Changes to a minibinder against a Corynebacterium META domain protein

A phenylalanine on a loop is the most distinctive residue of this site on a META domain-containing protein from Corynebacterium. Beside it run strands rich in glycine, serine and threonine, ending in an acidic turn. The binder is a helical protein of 94 residues. Every structure and binding effect described here is computed, not measured.

Target sequence: MGTRRFRGASAVGLLAVSALGLSACGTDEAPLGSTQWQVTSVFDASNRPHQLAESLQGRSFLVFGEDSFTGASGCISLSGDLQWNEDASEMSIGEVHSEEFGDARCVPGDEDVADRLSSVLRDGTLHVSRPSDTSLRLQRVDPDSPQWQATGSVEFISGA

Starting binder: SEREFARNRRQEEGILRRMEAAYRAPRLDLEGFLRLERRFKRVAKAQLRAIKRAGPAGDEEFLIFPGYYALYRLVSRDFKAKYRRALRRAGLAQ

This is the structural model for those sequences.
């Protein structure tokens, strides 16, 4: 029997927040709305696998507002300021802040994914593309990098 | 317990709706917004403690909680950015 249910507990998290009508939080005017973008792959400078391990899928997400982004990698809360360019095709991010939720325990990999996300996002301008209505890709724009260095992007899906 | 998780989620949702309303209001009330922030943090802390007490039974709820927390922080950061812009626009040298 085919399944249309989301895998793991992250799908439960995405559904619960979306179903509860929080779309009207102050992010509705933002170019990407209030969608929780679930991280599926990180393309960083390391040789680690791009796609997150199955046990980590669904534990990481970001939300992008008018002036900031927030999110989590499991027990690690993430946040930072952002600036959109005029047509919202790019976002610029400075510092990425991270902190553990109190009274919660990380699983192996939560910190590593948080660090990899930070390394791609921080101090960068990222090109925004939407391969589909439920997909998002952020790609670092670095005009001085050799084109053969194919790192510095994050891929996401949404639950809807 | 599931009843406690659901109660805390409802409180988080209610506070988030009020924070969004404050963000969208024609006059930005920083003091009222900060009171909403403090209320949210109390409920969020209570939810985290409930998740910890539940042990493995809290694992599914912990996958939901970070979403509410992320939305709280997003509206908080965006409100404060909007408030600073409004002060600058009014000519209050800051």
């Amino acid at each position: 029997m085919g399944t249309r249910r989301f895998r793991g507990a992250s799908a439960v998290g995405l559904l619960a927040v979306s179903a509860l009508g929080l779309s009207a939080c102050g992010t509705d005017e933002a170019p990407l709305g209030s969608t929780q973008w679930q991280v599926t792959s990180v393309f960083d400078a390391s040789n680690r696998p791009h796609q997150l391990a199955e046990s980590l899928q669904g534990r990481s997400f970001l939300v992008f507002g008018e002036d900031s982004f927030t999110g989590a990698s499991g027990c690690i809360s993430l946040s930072g300021d952002l600036q959109w360019n005029e047509d919202a095709s790019e976002m610029s991010i400075g510092e990425v802040h991270s902190e553990e939720f109190g009274d919660a325990r990380c699983v192996p990999g939560d910190e590593d994914v948080a660090d990899r996300l930070s390394s791609v996002l921080r101090d960068g301008t990222l090109h925004v593309s939407r391969p589909s209505d439920t997909s998002l890709r952020l790609q670092r724009v670095d005009p001085d990098s050799p084109q053969w260095q194919a790192t510095g992007s994050v891929e996401f899906i949404s639950g809807a | 317990s599931e009843r406690e998780f659901a109660r805390n989620r409802r409180q988080e949702e209610g506070i988030l709706r009020r924070m969004e309303a404050a963000y969208r209001a024609p006059r930005l009330d920083l003091e009222g917004f900060l009171r909403l922030e403090r209320r949210f943090k109390r409920v969020a802390k209570a939810q985290l403690r409930a998740i910890k007490r539940a042990g493995p039974a809290g694992d599914e709820e912990f996958l939901i909680f970070p979403g509410y927390y992320a939305l709280y922080r997003l509206v908080s950061r965006d409100f404060k950015a909007k408030y600073r812009r409004a002060l600058r626009r009014a000519g209050l040298a800051q």

The binder's third helix lies across the site, from the target's loop phenylalanine, F101, to its turn at E66 and D67. Each mutant is made from the best design so far and compared with it, and its changes are kept only if it does better.

The first mutant is F62Y/R85H. Binder F62 rests against target G74, C75, F101 and A104, while R85 forms a salt bridge with target D67. The result is a large predicted loss, with no reliable pose. An added hydroxyl in a nonpolar contact or the removal of a positive charge could be responsible.

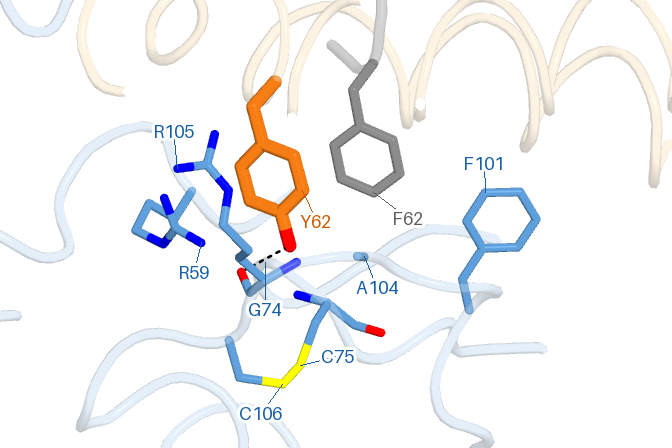
F62Y near target G74, C75 and F101, with the old side chain gray, the new one orange and target residues blue. These views use one predicted model apiece and draw its polar contacts as dashes; some don't hold up in repeat predictions, and the text doesn't count them.

In E20V/L74E, the original glutamate touches target A24, and the leucine covers target V63, F64, G65, F69 and T70. A large predicted loss follows, and the binder cannot be placed with confidence. Burying a charge on that largely nonpolar patch is the likelier cause, though it is not tested alone.

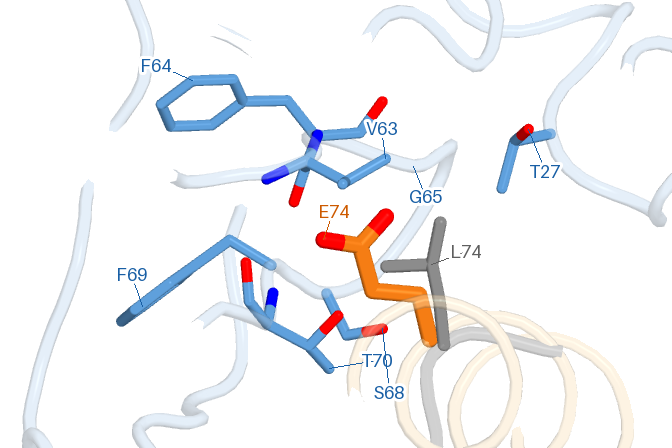
L74E overlaid on the earlier pose, near target V63, F64 and F69.

E13T/R24H alters the first helix, where E13 contacts target L20 and R24 pairs with target E29. It brings a large predicted loss. The threonine still reaches L20, but the histidine only grazes target D28, which suggests that the missing salt bridge matters.

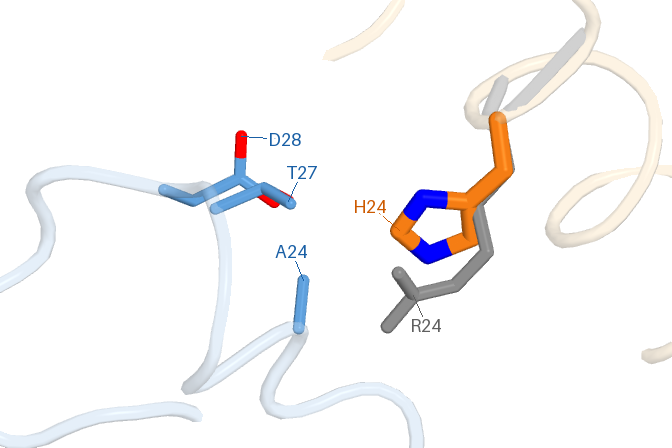
R24H near target A24, T27 and D28, with the old binder overlaid on the new pose.

K52N/F62S/R73T/L74Q replaces a lysine touching target D103, the nonpolar F62 and L74, and an arginine that lies on target T70, hydrogen bonds to S77 and S79 and pairs with E99. The predicted loss is large, and no dependable pose emerges. With so much packing removed together, no single change can be blamed.

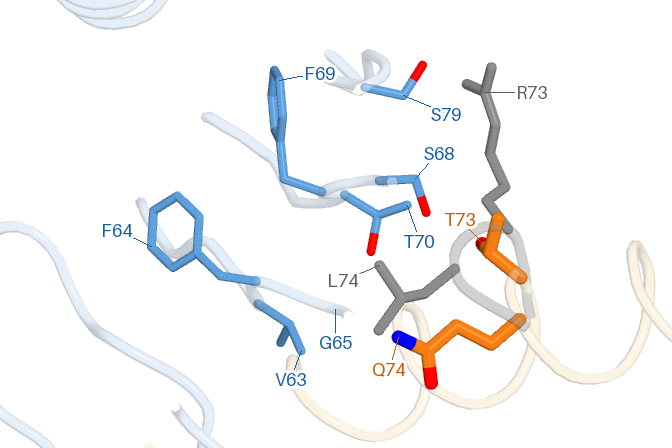
L74Q and R73T near target V63, F69, T70 and S79.

D78Y/R85K changes two residues facing the acidic turn. Binder D78 hydrogen bonds to the target backbone from E66 to S68 and to the S68 side chain, and R85 pairs with D67. This gives a large predicted loss and an uncertain pose. Lysine keeps the charge, so suspicion falls on tyrosine, which probably cannot reproduce the short aspartate's bonds.

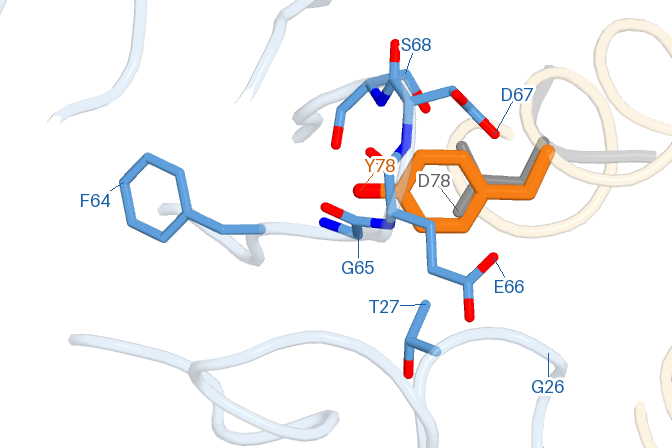
D78Y overlaid on the earlier pose, near target E66, D67 and S68.

R73E reverses the charge of the arginine that reaches target T70, S77, S79 and E99. On its own it causes a large predicted loss. The glutamate keeps only T70, and binder contacts with target L20, L22 and G26 also disappear. In this pose, the lost polar bonds may be what matters.

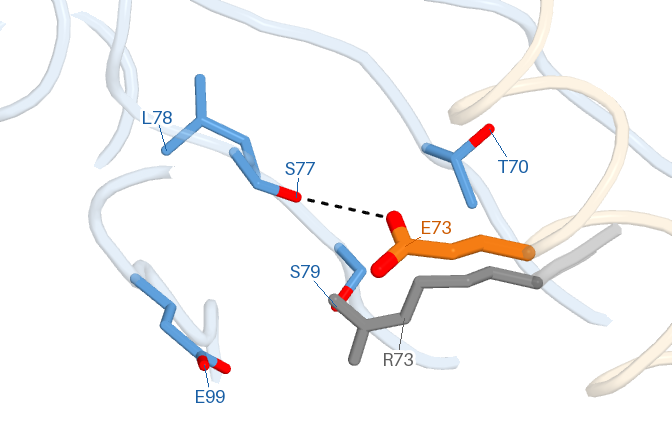
R73E near target T70, S77, S79 and E99.

A81E replaces an alanine lying against target D67, and the outcome is a large predicted loss. The glutamate still touches D67, while binder D78 stops packing there. Another carboxylate at an already acidic spot is plausibly repelled.

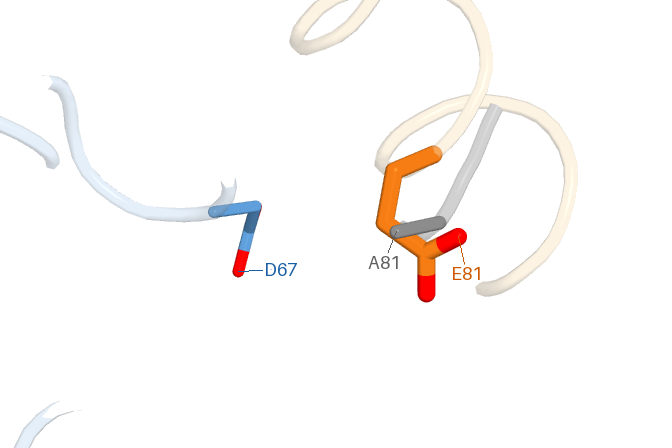
A81E beside target D67.

K52I/R73K/R77T/R85I changes four basic residues, whose target partners include D103, E99, D81 and D67, respectively. Binder R77 also lies along target S68, S79 and G80. The mutant shows a large predicted loss and has no trustworthy pose. Removing three positive charges opposite an acidic surface is a likely cause.

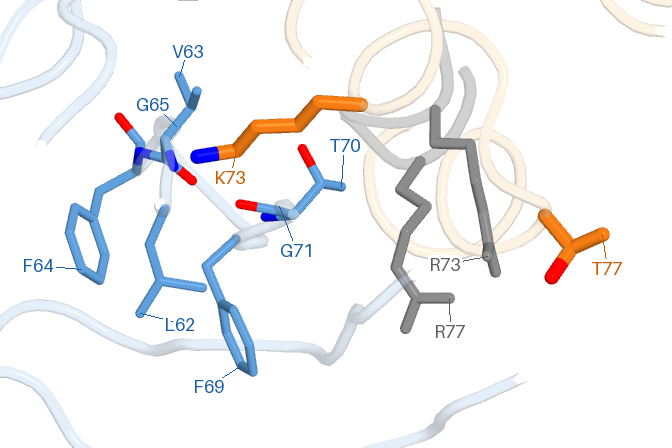
R73K and R77T overlaid on the earlier pose, with target V63, F69 and T70.

K41E/K52R changes two lysines in the second helix: K41 has no lasting target contact, and K52 touches target D103. The pair yields a predicted gain and is carried forward. E41 stays clear of the target, whereas R52 adds a salt bridge to D103. Arginine's broad charged group probably explains the gain, although the two changes are not separated.

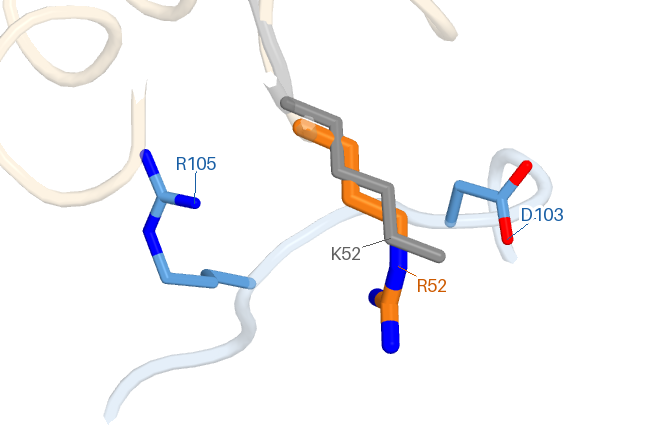
K52R near target D103 and R105.

R85F exchanges the arginine paired with target D67 for an aromatic ring. A large predicted loss results. The phenylalanine finds no stable contact, and binder F62 loses touch with target F101. This lone change suggests that the salt bridge helps hold the whole helix in place.

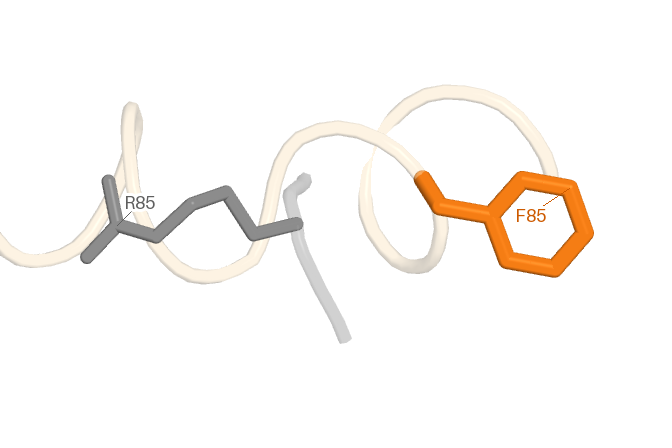
R85F with the old binder overlaid on the new pose, and no target residue close enough to draw.

In Y23F/A70V/L71F/V75E, the old tyrosine touches target G26 and hydrogen bonds to E66, and the alanine sits against target F61, T70 and G71. Binder L71 only brushes target S34, Q36 and V63, as V75 does C25. The predicted loss is large, with the pose left unresolved. Crowding at position 70 and the missing tyrosine hydroxyl are both candidates.

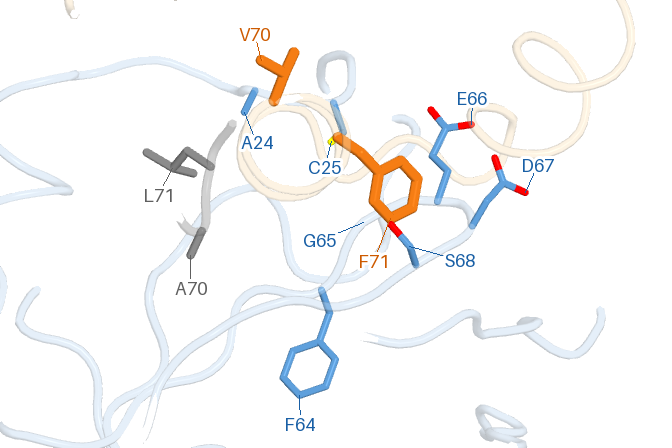
A70V and L71F overlaid on the earlier pose, with target A24, C25, F64 and G65.

E2Y/R9Y/I51E/P66Y replaces two residues without regular target contacts, an isoleucine just reaching target R105, and a proline resting on target F61 and F101. It produces a large predicted loss and no clear placement. Tyrosine may be too bulky at position 66, but the other changes could contribute.

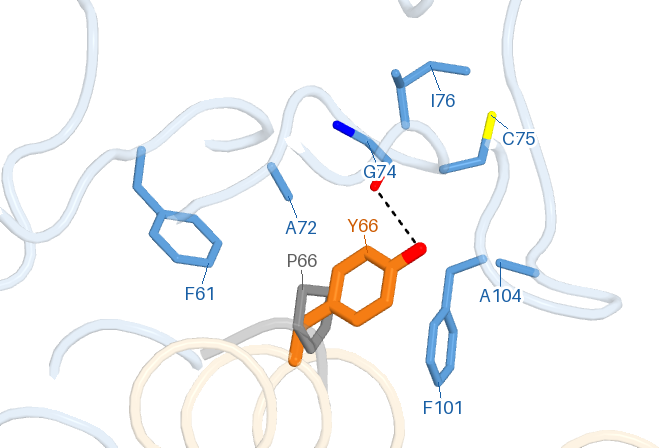
P66Y near target F61, G74 and F101.

Y23L alone replaces the tyrosine that meets target G26 and E66. The predicted loss is large, and the pose is unreliable. Leucine has neither the ring's reach nor its hydroxyl, so the hydrogen bond to E66 is probably valuable.

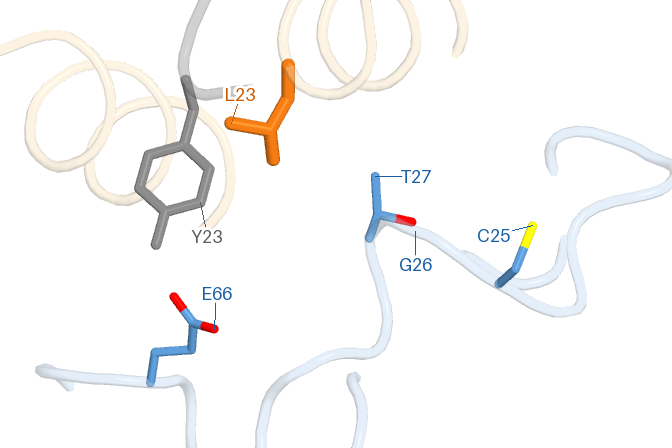
Y23L near target C25, G26 and E66.

R49F/D59N/F65R/D78T changes an arginine with no persistent contact, an aspartate paired with target R105, a phenylalanine on target F101 and the aspartate bonded to the turn. A large predicted loss accompanies a shifted pose. F49 and N59 barely reach target D103 and R59, respectively, R65 holds no contact, and T78 moves onto target C25. The bonds from binder Y23 and R52 also vanish, so the damage appears widespread.

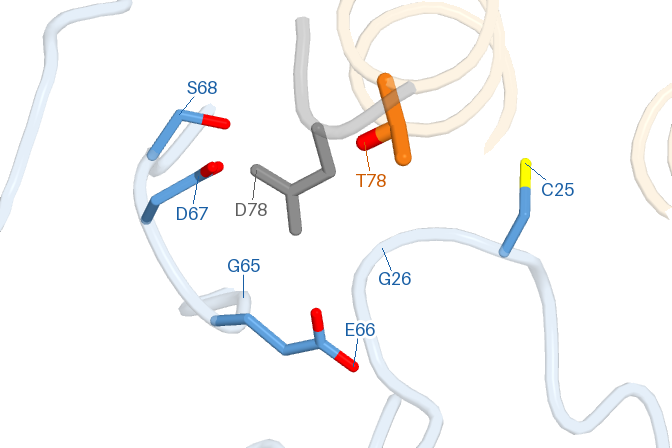
D78T near target C25, E66, D67 and S68.

P56D replaces a proline at the start of the third helix that has no sustained target contact. It gives a large predicted loss, with no convincing pose. The contacts do not explain this, though proline may help shape the start of the helix.

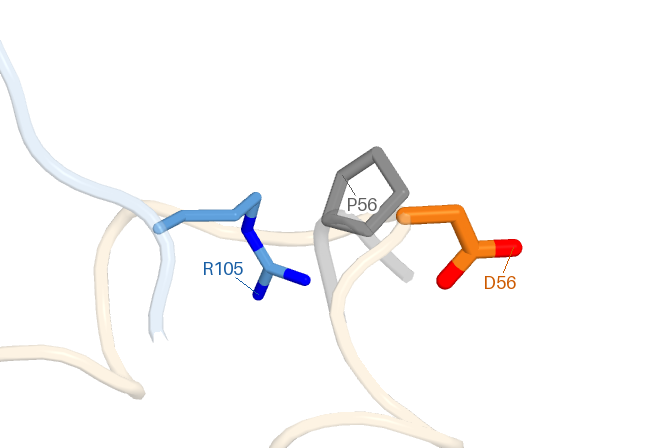
P56D overlaid on the earlier pose, near target R105.

In L48Y/Y68F/R73Q/D78S, the old leucine grazes target F101 and G102, the tyrosine touches target A16, the arginine meets target T70 and S79, and the aspartate binds the turn. The outcome is a large predicted loss. Y48 packs on the F101 loop and hydrogen bonds to the target backbone from D103 to R105, F68 reaches target L20, and Q73 bonds to target S77. However, S78 leaves the turn for target C25, and binder Y23 loses its bond to E66. The new contacts apparently cannot make up for releasing the turn.

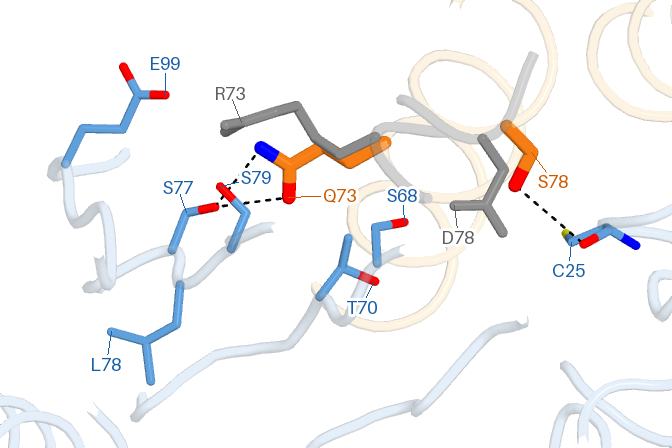
D78S and R73Q near target C25, S68, T70 and S77.

E20R/L34E/R42A/R73E replaces a glutamate touching target L22 and A24, two second-helix residues without steady contacts, and the arginine on target T70 and S79. Together they bring a predicted gain, and all four are kept. The pose shifts, E73 lies on T70 and hydrogen bonds to target S77, and the other three make no lasting contact. The contacts do not account for the gain. Since R73E alone did badly in the starting design, its effect seems to depend on the surrounding sequence and pose.

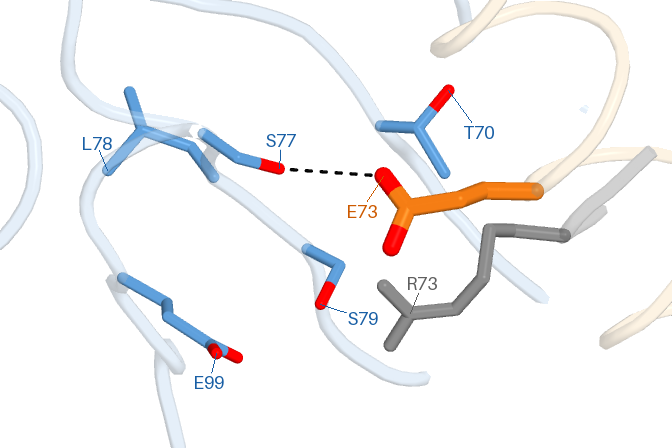
R73E near target T70, S77, S79 and E99.

P66T replaces the proline lying against target F61 and F101. There is a predicted gain, and the change is retained. Threonine keeps only F101, but binder I51 now packs on target R105, and binder L63 on target R59. Removing a proline from within the helix may let it settle better, while threonine stays compact where tyrosine would not.

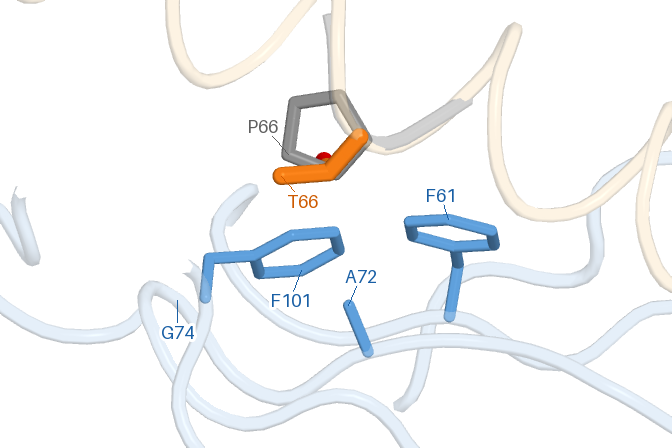
P66T near target F61, G74 and F101, with the old binder overlaid on the new pose.

The best design overall carries E20R/L34E/K41E/R42A/K52R/P66T/R73E. It shows a large predicted gain over the start, and its interface is modelled with confidence.

Final binder: SEREFARNRRQEEGILRRMRAAYRAPRLDLEGFERLERRFEAVAKAQLRAIRRAGPAGDEEFLIFTGYYALYELVSRDFKAKYRRALRRAGLAQ

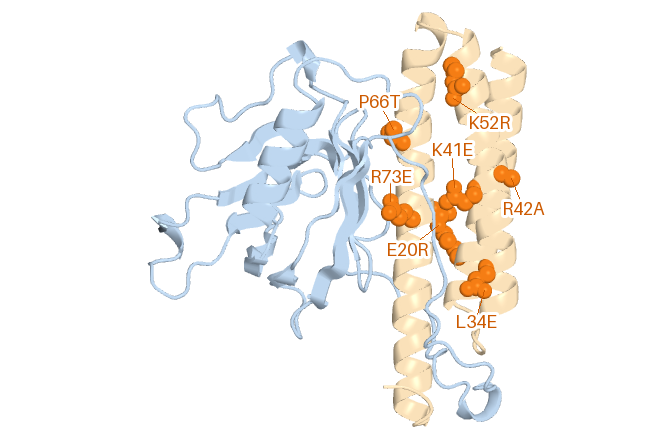
The final complex, with the target pale blue, the binder pale orange and side chains that differ from the start as orange spheres.

Against this target, the predictions favor a helix held at both ends. At one end, binder F62, F65 and Y69 surround target F101, together with a compact residue at 66, where threonine does better than proline. Nearby, binder R52 pairs with target D103, and binder D59 with target R105. In the middle, a small A70 fits against target F61, T70 and G71, a nonpolar L74 covers the patch around target V63 and F69, and R77 pairs with target D81. At the other end, binder D78 hydrogen bonds to the turn, Y23 bonds to target E66, and R85 pairs with target D67.

The predictions disfavor an acid at binder position 81 and the removal of Y23, P56 or R85. Every mutant that alters F62, L74 or D78 also fares badly, although always alongside other changes. Position 73 depends on context, and the favored glutamate should be taken together with the changes that accompany it.